# Reading substitutions in a nanobody against an Anaerostipes HTH protein

The nanobody covered a largely helical surface on an HTH domain-containing protein from Anaerostipes, together with neighbouring loops and the start of the target chain.

Target sequence, possibly one domain of the protein: MKRRSTEIMQAILRSKENDISAKQFMSRYDISRRTLKNDINEINDFLKTISMEEILITEDGSFKFGGGCLTEKQ

Starting nanobody: QVQLVESGGGSVQAGGSLRLSCAASGSTISRYLMAWFRQAPGKGREGVAVIMGGRPVKDAVKGRFTISQDNAKNTLYLQMNSLKPEDTAMYYCAAFDFARYYGSGPVTLDYFYWGQGTQVTVSS

This is the structural model for those sequences.
């Protein structure tokens, strides 16, 4: 798993509600939305290995887990 | 590098509780993604609960199991409540070091550090 994907995953898993969007990662790493989606796919392969639900990018550029409810709502 | 030893398994009636412990040595657990996995007979290992940076990121089994860690004791815990017969499995402590694995390609379970496991048996 690439370093960028690891950093993005750690940020999403540790995030506070107001700190995380797809636009923030795209700007921080100077990457396209397609590149970000590829990074999220790599993260989701890891999450599957540990029996976690996948991360989805919402229409408004936020992140959620596939079940729509999980620890990032804290 | 990190060595993991589970304890606290045993037999319990349905509805009961158990607390599993995972004592770590050789490295500080705060640097790892820490997890509990379980394996029932004839099934694969499945992740049960995950904690990263002292923060749970996967609550297990619809809120019945709670993961926590005590960094001062270098110990990971799994509090198991409202146990059911389907929770019967060997329970494993696991650690993954992101700093060691910045490569291309998928991460697999054999890249984790594993304990030997502790048996949990829940009778009806």
């Amino acid at each position: 798993m690439k370093r960028r994907s690891t950093e993005i995953m750690q940020a999403i898993l540790r995030s506070k509600e107001n700190d995380i969007s797809a636009k923030q990662f795209m700007s921080r790493y100077d990457i396209s939305r397609r590149t970000l989606k590829n990074d999220i796919n790599e993260i989701n392969d890891f999450l599957k290995t540990i029996s976690m639900e996948e991360i989805l990018i919402t229409e408004d550029g936020s992140f959620k887990f596939g079940g729509g409810c999980l620890t990032e709502k804290q | 590098q990190v060595q993991l030893v589970e304890s606290g398994g045993g037999s319990v009636q349905a509805g009961g509780s158990l607390r599993l412990s995972c004592a770590a040595s050789g490295s500080t657990i705060s640097r790892y993604l820490m997890a509990w996995f379980r394996q029932a007979p004839g099934k694969g290992r499945e992740g049960v609960a995950v904690i990263m940076g002292g923060r749970p990121v996967k609550d297990a089994v619809k809120g019945r199991f709670t993961i926590s860690q005590d960094n001062a004791k270098n110990t990971l815990y799994l509090q198991m409540n409202s146990l059911k017969p389907e929770d019967t499995a060997m329970y494993y402590c696991a650690a993954f070091d992101f700093a060691r694995y910045y490569g291309s390609g998928p991460v697999t379970l054999d890249y984790f550090y594993w304990g030997q496991g502790t048996q949990v048996t829940v009778s009806s």

Positions are numbered sequentially along each chain, not by an antibody scheme. All structures and binding effects described here were computed, and none was measured.

Initially, the binder's CDR2 lay against target Q10, L13, R14 and M52. Its CDR3 reached target M1, T6 and M9 and, with framework F37, covered target F46, T49 and I50. Each step altered the running best and was compared with it.

## Step 1: G to E at position 53

Changing G to E at position 53, in CDR2, left the modelled interface about the same. Glycine had only grazed target R14, whereas glutamate packed against it and formed a salt bridge. Exposed charge pairs often repay little more than the cost of shedding water, which may explain this. The substitution was not kept.

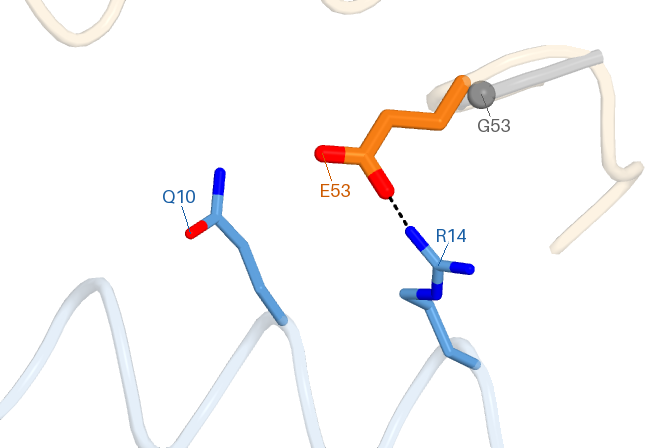
G to E at position 53 near target Q10 and R14, with the old side chain in gray, the new in orange and target residues in blue. The close-ups each come from a single predicted structure, whose polar contacts are dashed; the text follows the consensus of the predictions, so the two can differ.

## Step 2: F to Y at position 98

With F to Y at position 98, in CDR3, the modelled interface held steady. Phenylalanine had rested on target T6 and M9, and tyrosine rested on T6 and Q10. The added hydroxyl seemed tolerable beside these polar residues, but F98 stayed.

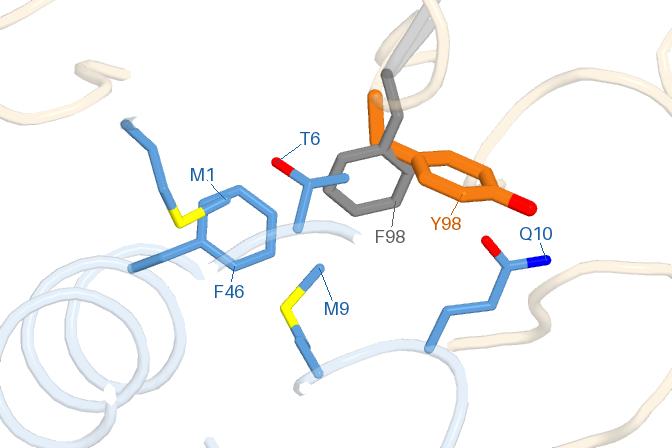
F to Y at position 98, with target M1, T6, M9, Q10 and F46.

## Step 3: L to R at position 109

The modelled interface deteriorated on changing L to R at position 109, in CDR3. Leucine's packing on target T49 gave way to a hydrogen bond with that residue's backbone, and binder Y101 gained contact with target M1. Those gains apparently did not replace the nonpolar contact, so leucine remained.

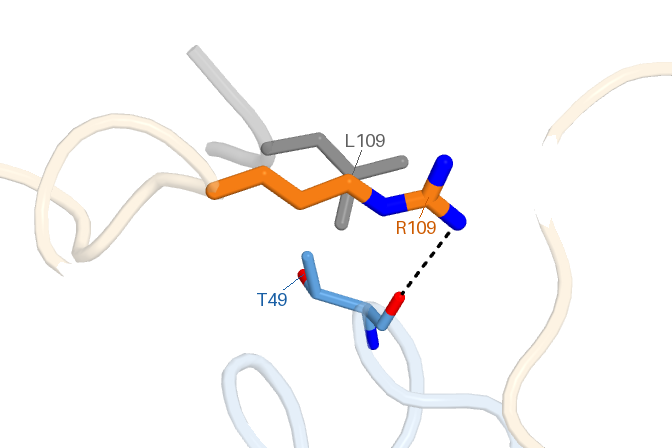
L to R at position 109, with target T49.

## Step 4: G to I at position 103

Substituting G to I at position 103, in CDR3, made little difference to the modelled interface. The backbone hydrogen bond to target M1 persisted, and another formed with K2. Such bonds need no particular side chain, which may be why the bulk was accepted. The running best stood.

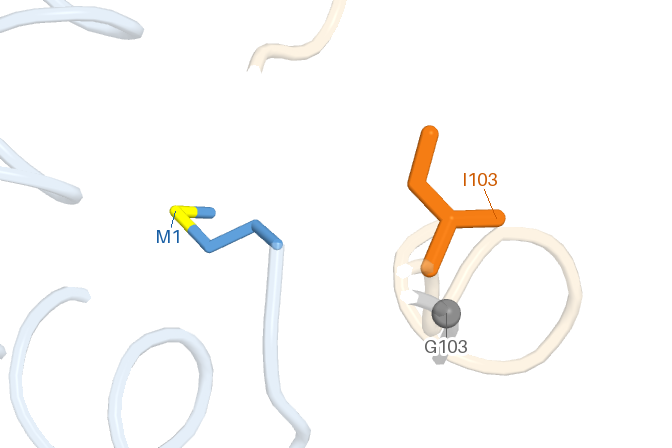
G to I at position 103, with target M1.

## Step 5: V to I at position 57

After V to I at position 57, in CDR2, the modelled interface was essentially unchanged. Both branched side chains packed on target L13 and M52, while the binder's own M52 lost contact with target R14. The extra carbon found no new partner, and valine was retained.

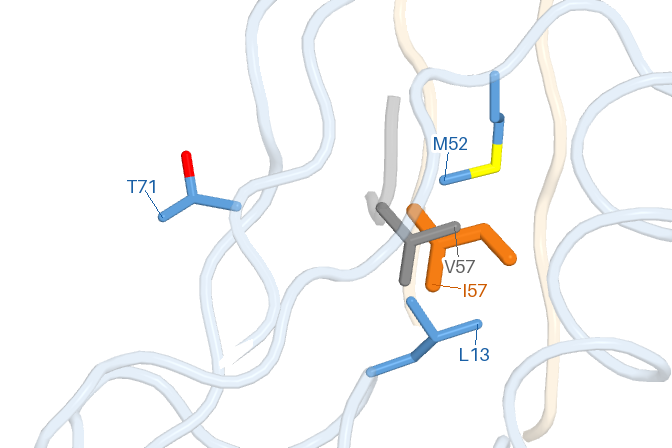
V to I at position 57, with target L13, M52 and T71.

## Step 6: F to M at position 98 and G to P at position 105

Pairing F to M at position 98 with G to P at position 105 left the modelled interface level. Methionine lay on target M9 and Q10 instead of T6 and M9. Proline, which has no amide hydrogen to donate, lost glycine's backbone bond to target M1. Binder Y101 gained target K2, and binder R55 lost its bond to target S15. Neither substitution was adopted.

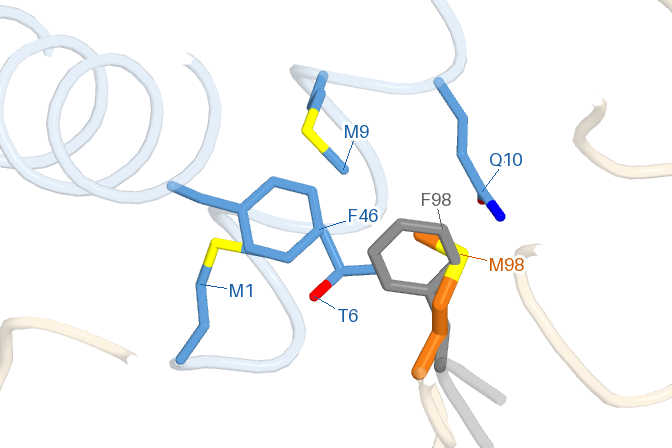
F to M at position 98, with target M1, T6, M9, Q10 and F46.

## Step 7: F to W at position 98 and S to L at position 104

F to W at position 98 and S to L at position 104 produced no clear change in the modelled interface. The larger ring kept target T6 and M9 and added M1 and F46, while leucine, like serine, only brushed M1. CDR2 meanwhile lost contacts with target R14, S15 and S51, perhaps cancelling any gain. The pair was dropped.

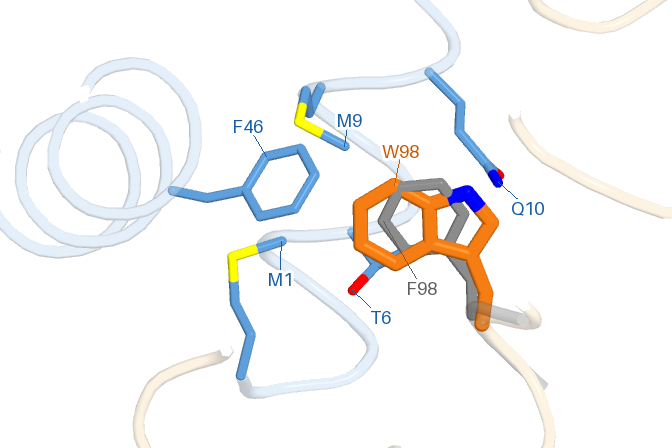
F to W at position 98, with target M1, T6, M9, Q10 and F46.

## Step 8: F to N at position 96 and G to V at position 103

Under F to N at position 96 and G to V at position 103, the modelled interface deteriorated. Small, polar asparagine lost the packing that phenylalanine had made from CDR3 onto target F46. Valine preserved the backbone bond to target M1, and binder M52 lost target R14. The missing ring was the likelier cause, though it was not isolated, and both were discarded.

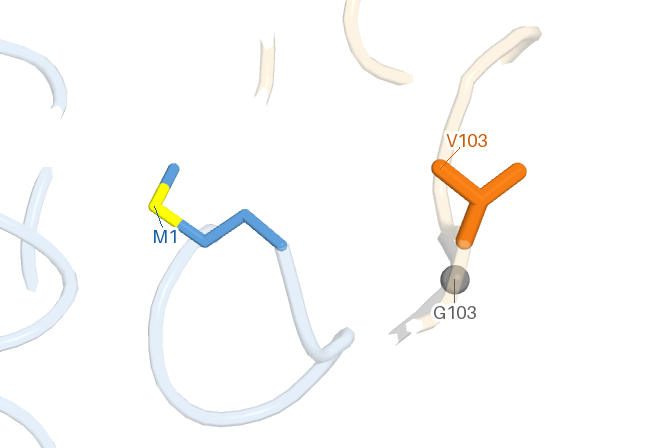
G to V at position 103, with target M1.

## Step 9: F to K at position 98

Changing F to K at position 98 made the modelled interface deteriorate sharply. No reliable binding pose emerged, so the new contacts were unknown. Phenylalanine had covered target T6 and M9, and burying a charge there, on a helix also bearing R3 and R14, was plausibly costly. F98 stayed.

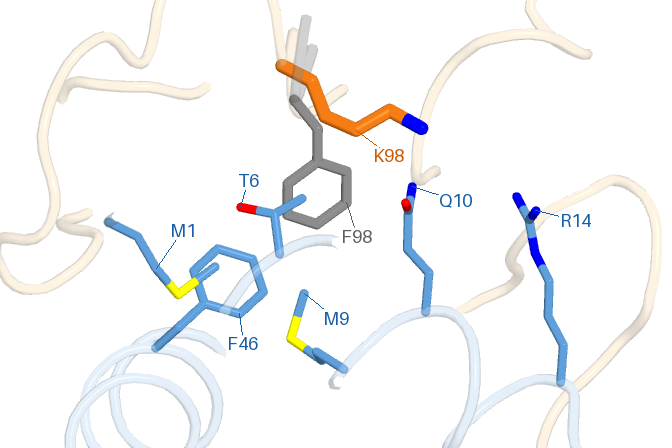
F to K at position 98, overlaid on the earlier design's pose, with target M1, T6, M9, Q10, R14 and F46.

## Step 10: V to A at position 57 and F to L at position 98

The modelled interface was much the same with V to A at position 57 and F to L at position 98. Alanine scarcely reached target L13 and M52, which valine had packed against, and leucine traded target M9 for Q10 while keeping T6. Both sites seemed to tolerate smaller nonpolar residues, but the starting design remained the running best.

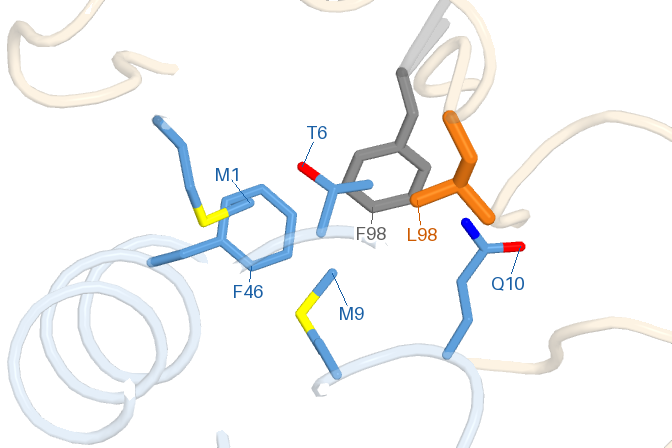
F to L at position 98, with target M1, T6, M9, Q10 and F46.

## Step 11: M to Y at position 52 and D to R at position 59

With M to Y at position 52 and D to R at position 59, both in CDR2, the modelled interface improved. Tyrosine kept methionine's packing on target Q10, L13 and R14 and added hydrogen bonds to Q10 and R14, chemistry suited to a partly polar patch. Arginine packed on target M52, where aspartate had made no lasting contact.

The pose shifted too: binder Y101 engaged target M1, and binder K58 released target S51 and M52. Both substitutions entered the running best, their separate contributions unresolved.

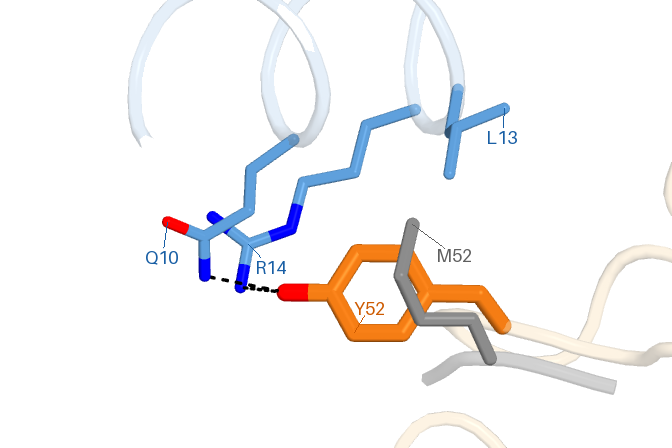
M to Y at binder position 52, with target Q10, L13 and R14.

## Step 12: F to L at position 96 and P to E at position 106

Combining F to L at position 96 with P to E at position 106 caused a large deterioration in the modelled interface. Leucine still packed on target F46, glutamate skimmed target M1 as proline had, and binder Y102 gained target T6. These contacts did not explain the loss. Removing either the aromatic ring or proline's restraint on CDR3 might have mattered, and neither substitution was kept.

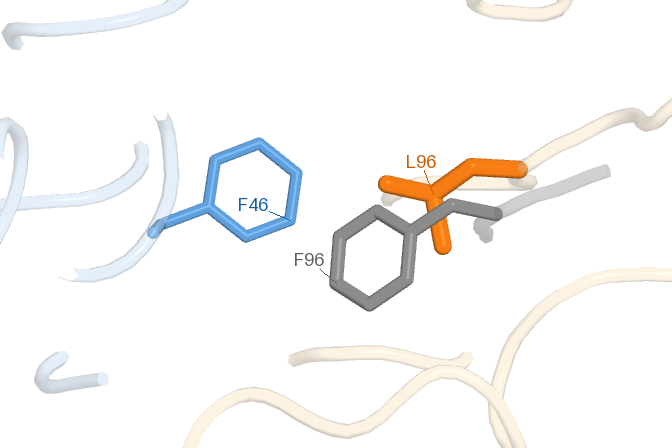
F to L at position 96, with target F46.

## Step 13: V to I at position 57 and R to M at position 59

V to I at position 57 with R to M at position 59 neither improved nor worsened the modelled interface appreciably. Isoleucine held target L13 and M52 but lacked valine's contact with F65. Methionine gave up arginine's packing on target M52 and only grazed E72. Arginine thus looked dispensable, suggesting that tyrosine mattered more in step 11. The running best was unchanged.

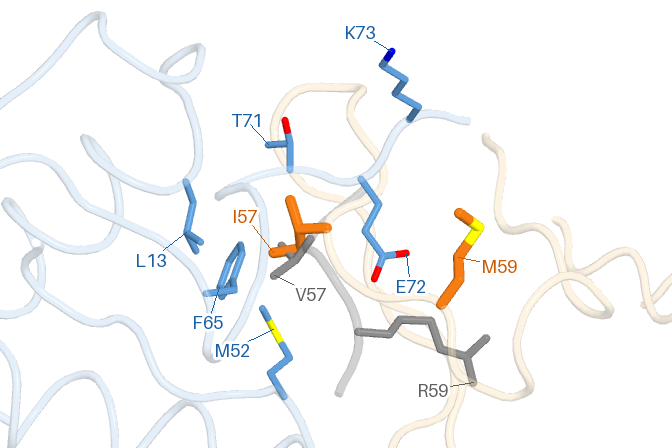
V to I at position 57 and R to M at position 59, with target L13, M52, F65, T71, E72 and K73.

## Step 14: Y to M at position 101 and F to L at position 112

The modelled interface deteriorated after Y to M at position 101 and F to L at position 112, both in CDR3. Methionine, like tyrosine, bonded to and packed on target M1, and it also reached M9 and F46. Leucine, however, lost phenylalanine's hold on target F46 and I50.

As the pose moved, binder K58 regained target S51 and M52, but binder L33, R55 and V57 lost target F46, K16 and F65, respectively. Poorer coverage of F46 and I50 was a plausible cause, though not isolated. The pair was rejected.

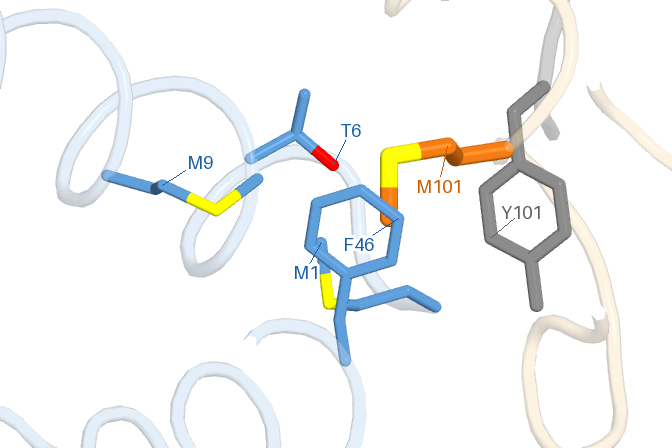
Y to M at position 101, with target M1, T6, M9 and F46.

## Step 15: F to Y at position 96

On changing F to Y at position 96, the modelled interface improved. Both rings packed on target F46, and the hydroxyl showed no bond to the target, so the benefit may have been indirect. Binder Y102 gained target T6, and binder S104 formed a backbone bond with target M1 as binder Y101 and V107 withdrew from it. Binder R55 also approached the similarly charged target K16. Y96 was carried forward.

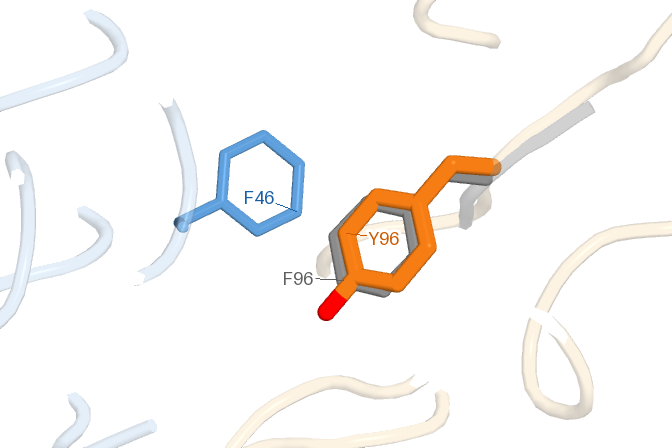
F to Y at position 96, with target F46.

## Step 16: L to E at position 109

L to E at position 109 led the modelled interface to deteriorate. Glutamate made no stable contact where leucine had packed on target T49. Binder Y52 and R55 lost hydrogen bonds to target R14, although R55 gained target S15 and binder Y101 gained target R3. Since both charges had now fared worse here, nonpolar packing appeared preferable, and leucine stayed.

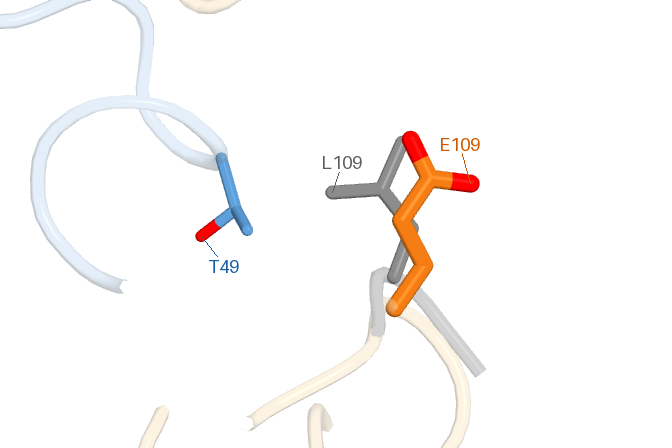
L to E at position 109, with target T49.

## Step 17: P to V at position 56 and G to V at position 103

P to V at position 56, in CDR2, together with G to V at position 103 improved the modelled interface. Proline had made no persistent contact, whereas V56 formed a backbone hydrogen bond with target E72 and packed on Q74. V103 kept glycine's backbone bond to target M1.

Binder I51 gained target Q74, and binder R55 engaged target T71 and E72, leaving K16 and the R14 backbone. Binder V57 lost target F65. Replacing proline frees an amide hydrogen and may have let CDR2 pair with the target's strand, but neither substitution was tested alone. Both were kept.

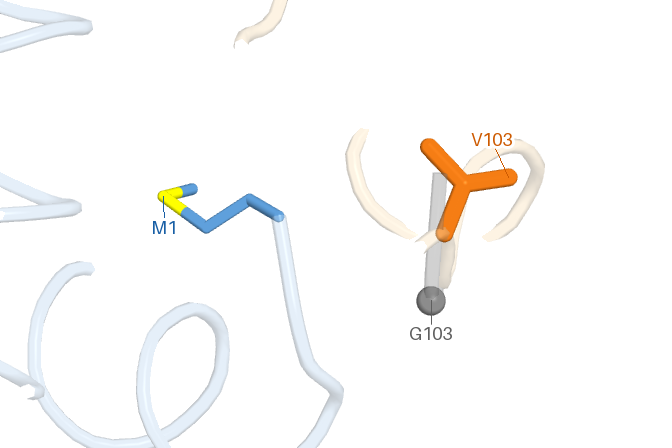
G to V at position 103, with target M1.

## What the target wanted

The best design overall carried Y52, V56, R59, Y96 and V103. Its modelled interface was confidently predicted and greatly improved over the start.

Final nanobody: QVQLVESGGGSVQAGGSLRLSCAASGSTISRYLMAWFRQAPGKGREGVAVIYGGRVVKRAVKGRFTISQDNAKNTLYLQMNSLKPEDTAMYYCAAYDFARYYVSGPVTLDYFYWGQGTQVTVSS

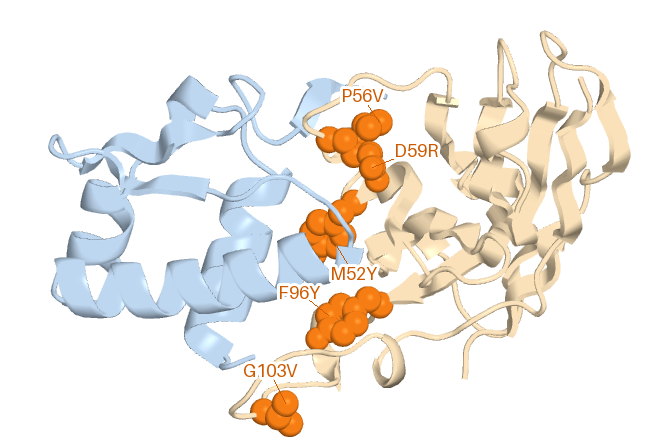
The whole final complex, with the target in pale blue, the binder in pale orange and side chains differing from the start as orange spheres.

The predictions favored nonpolar coverage of target F46, T49 and I50, with tyrosine at binder position 96, leucine at 109 and probably phenylalanine at 112. Against target T6, M9 and Q10, binder position 98 accepted various uncharged aromatic or aliphatic residues.

In CDR2, the favored design used Y52 to combine packing and hydrogen bonding at target Q10, L13 and R14, and V56 and K58 to make backbone bonds with target E72 and L70. Binder positions 57 and 103 tolerated nonpolar residues of different sizes.

The predictions argued against lysine at binder position 98 and either charge at 109. Less certainly, because those substitutions came in pairs, they also argued against removing the aromatic rings at 96 and 112.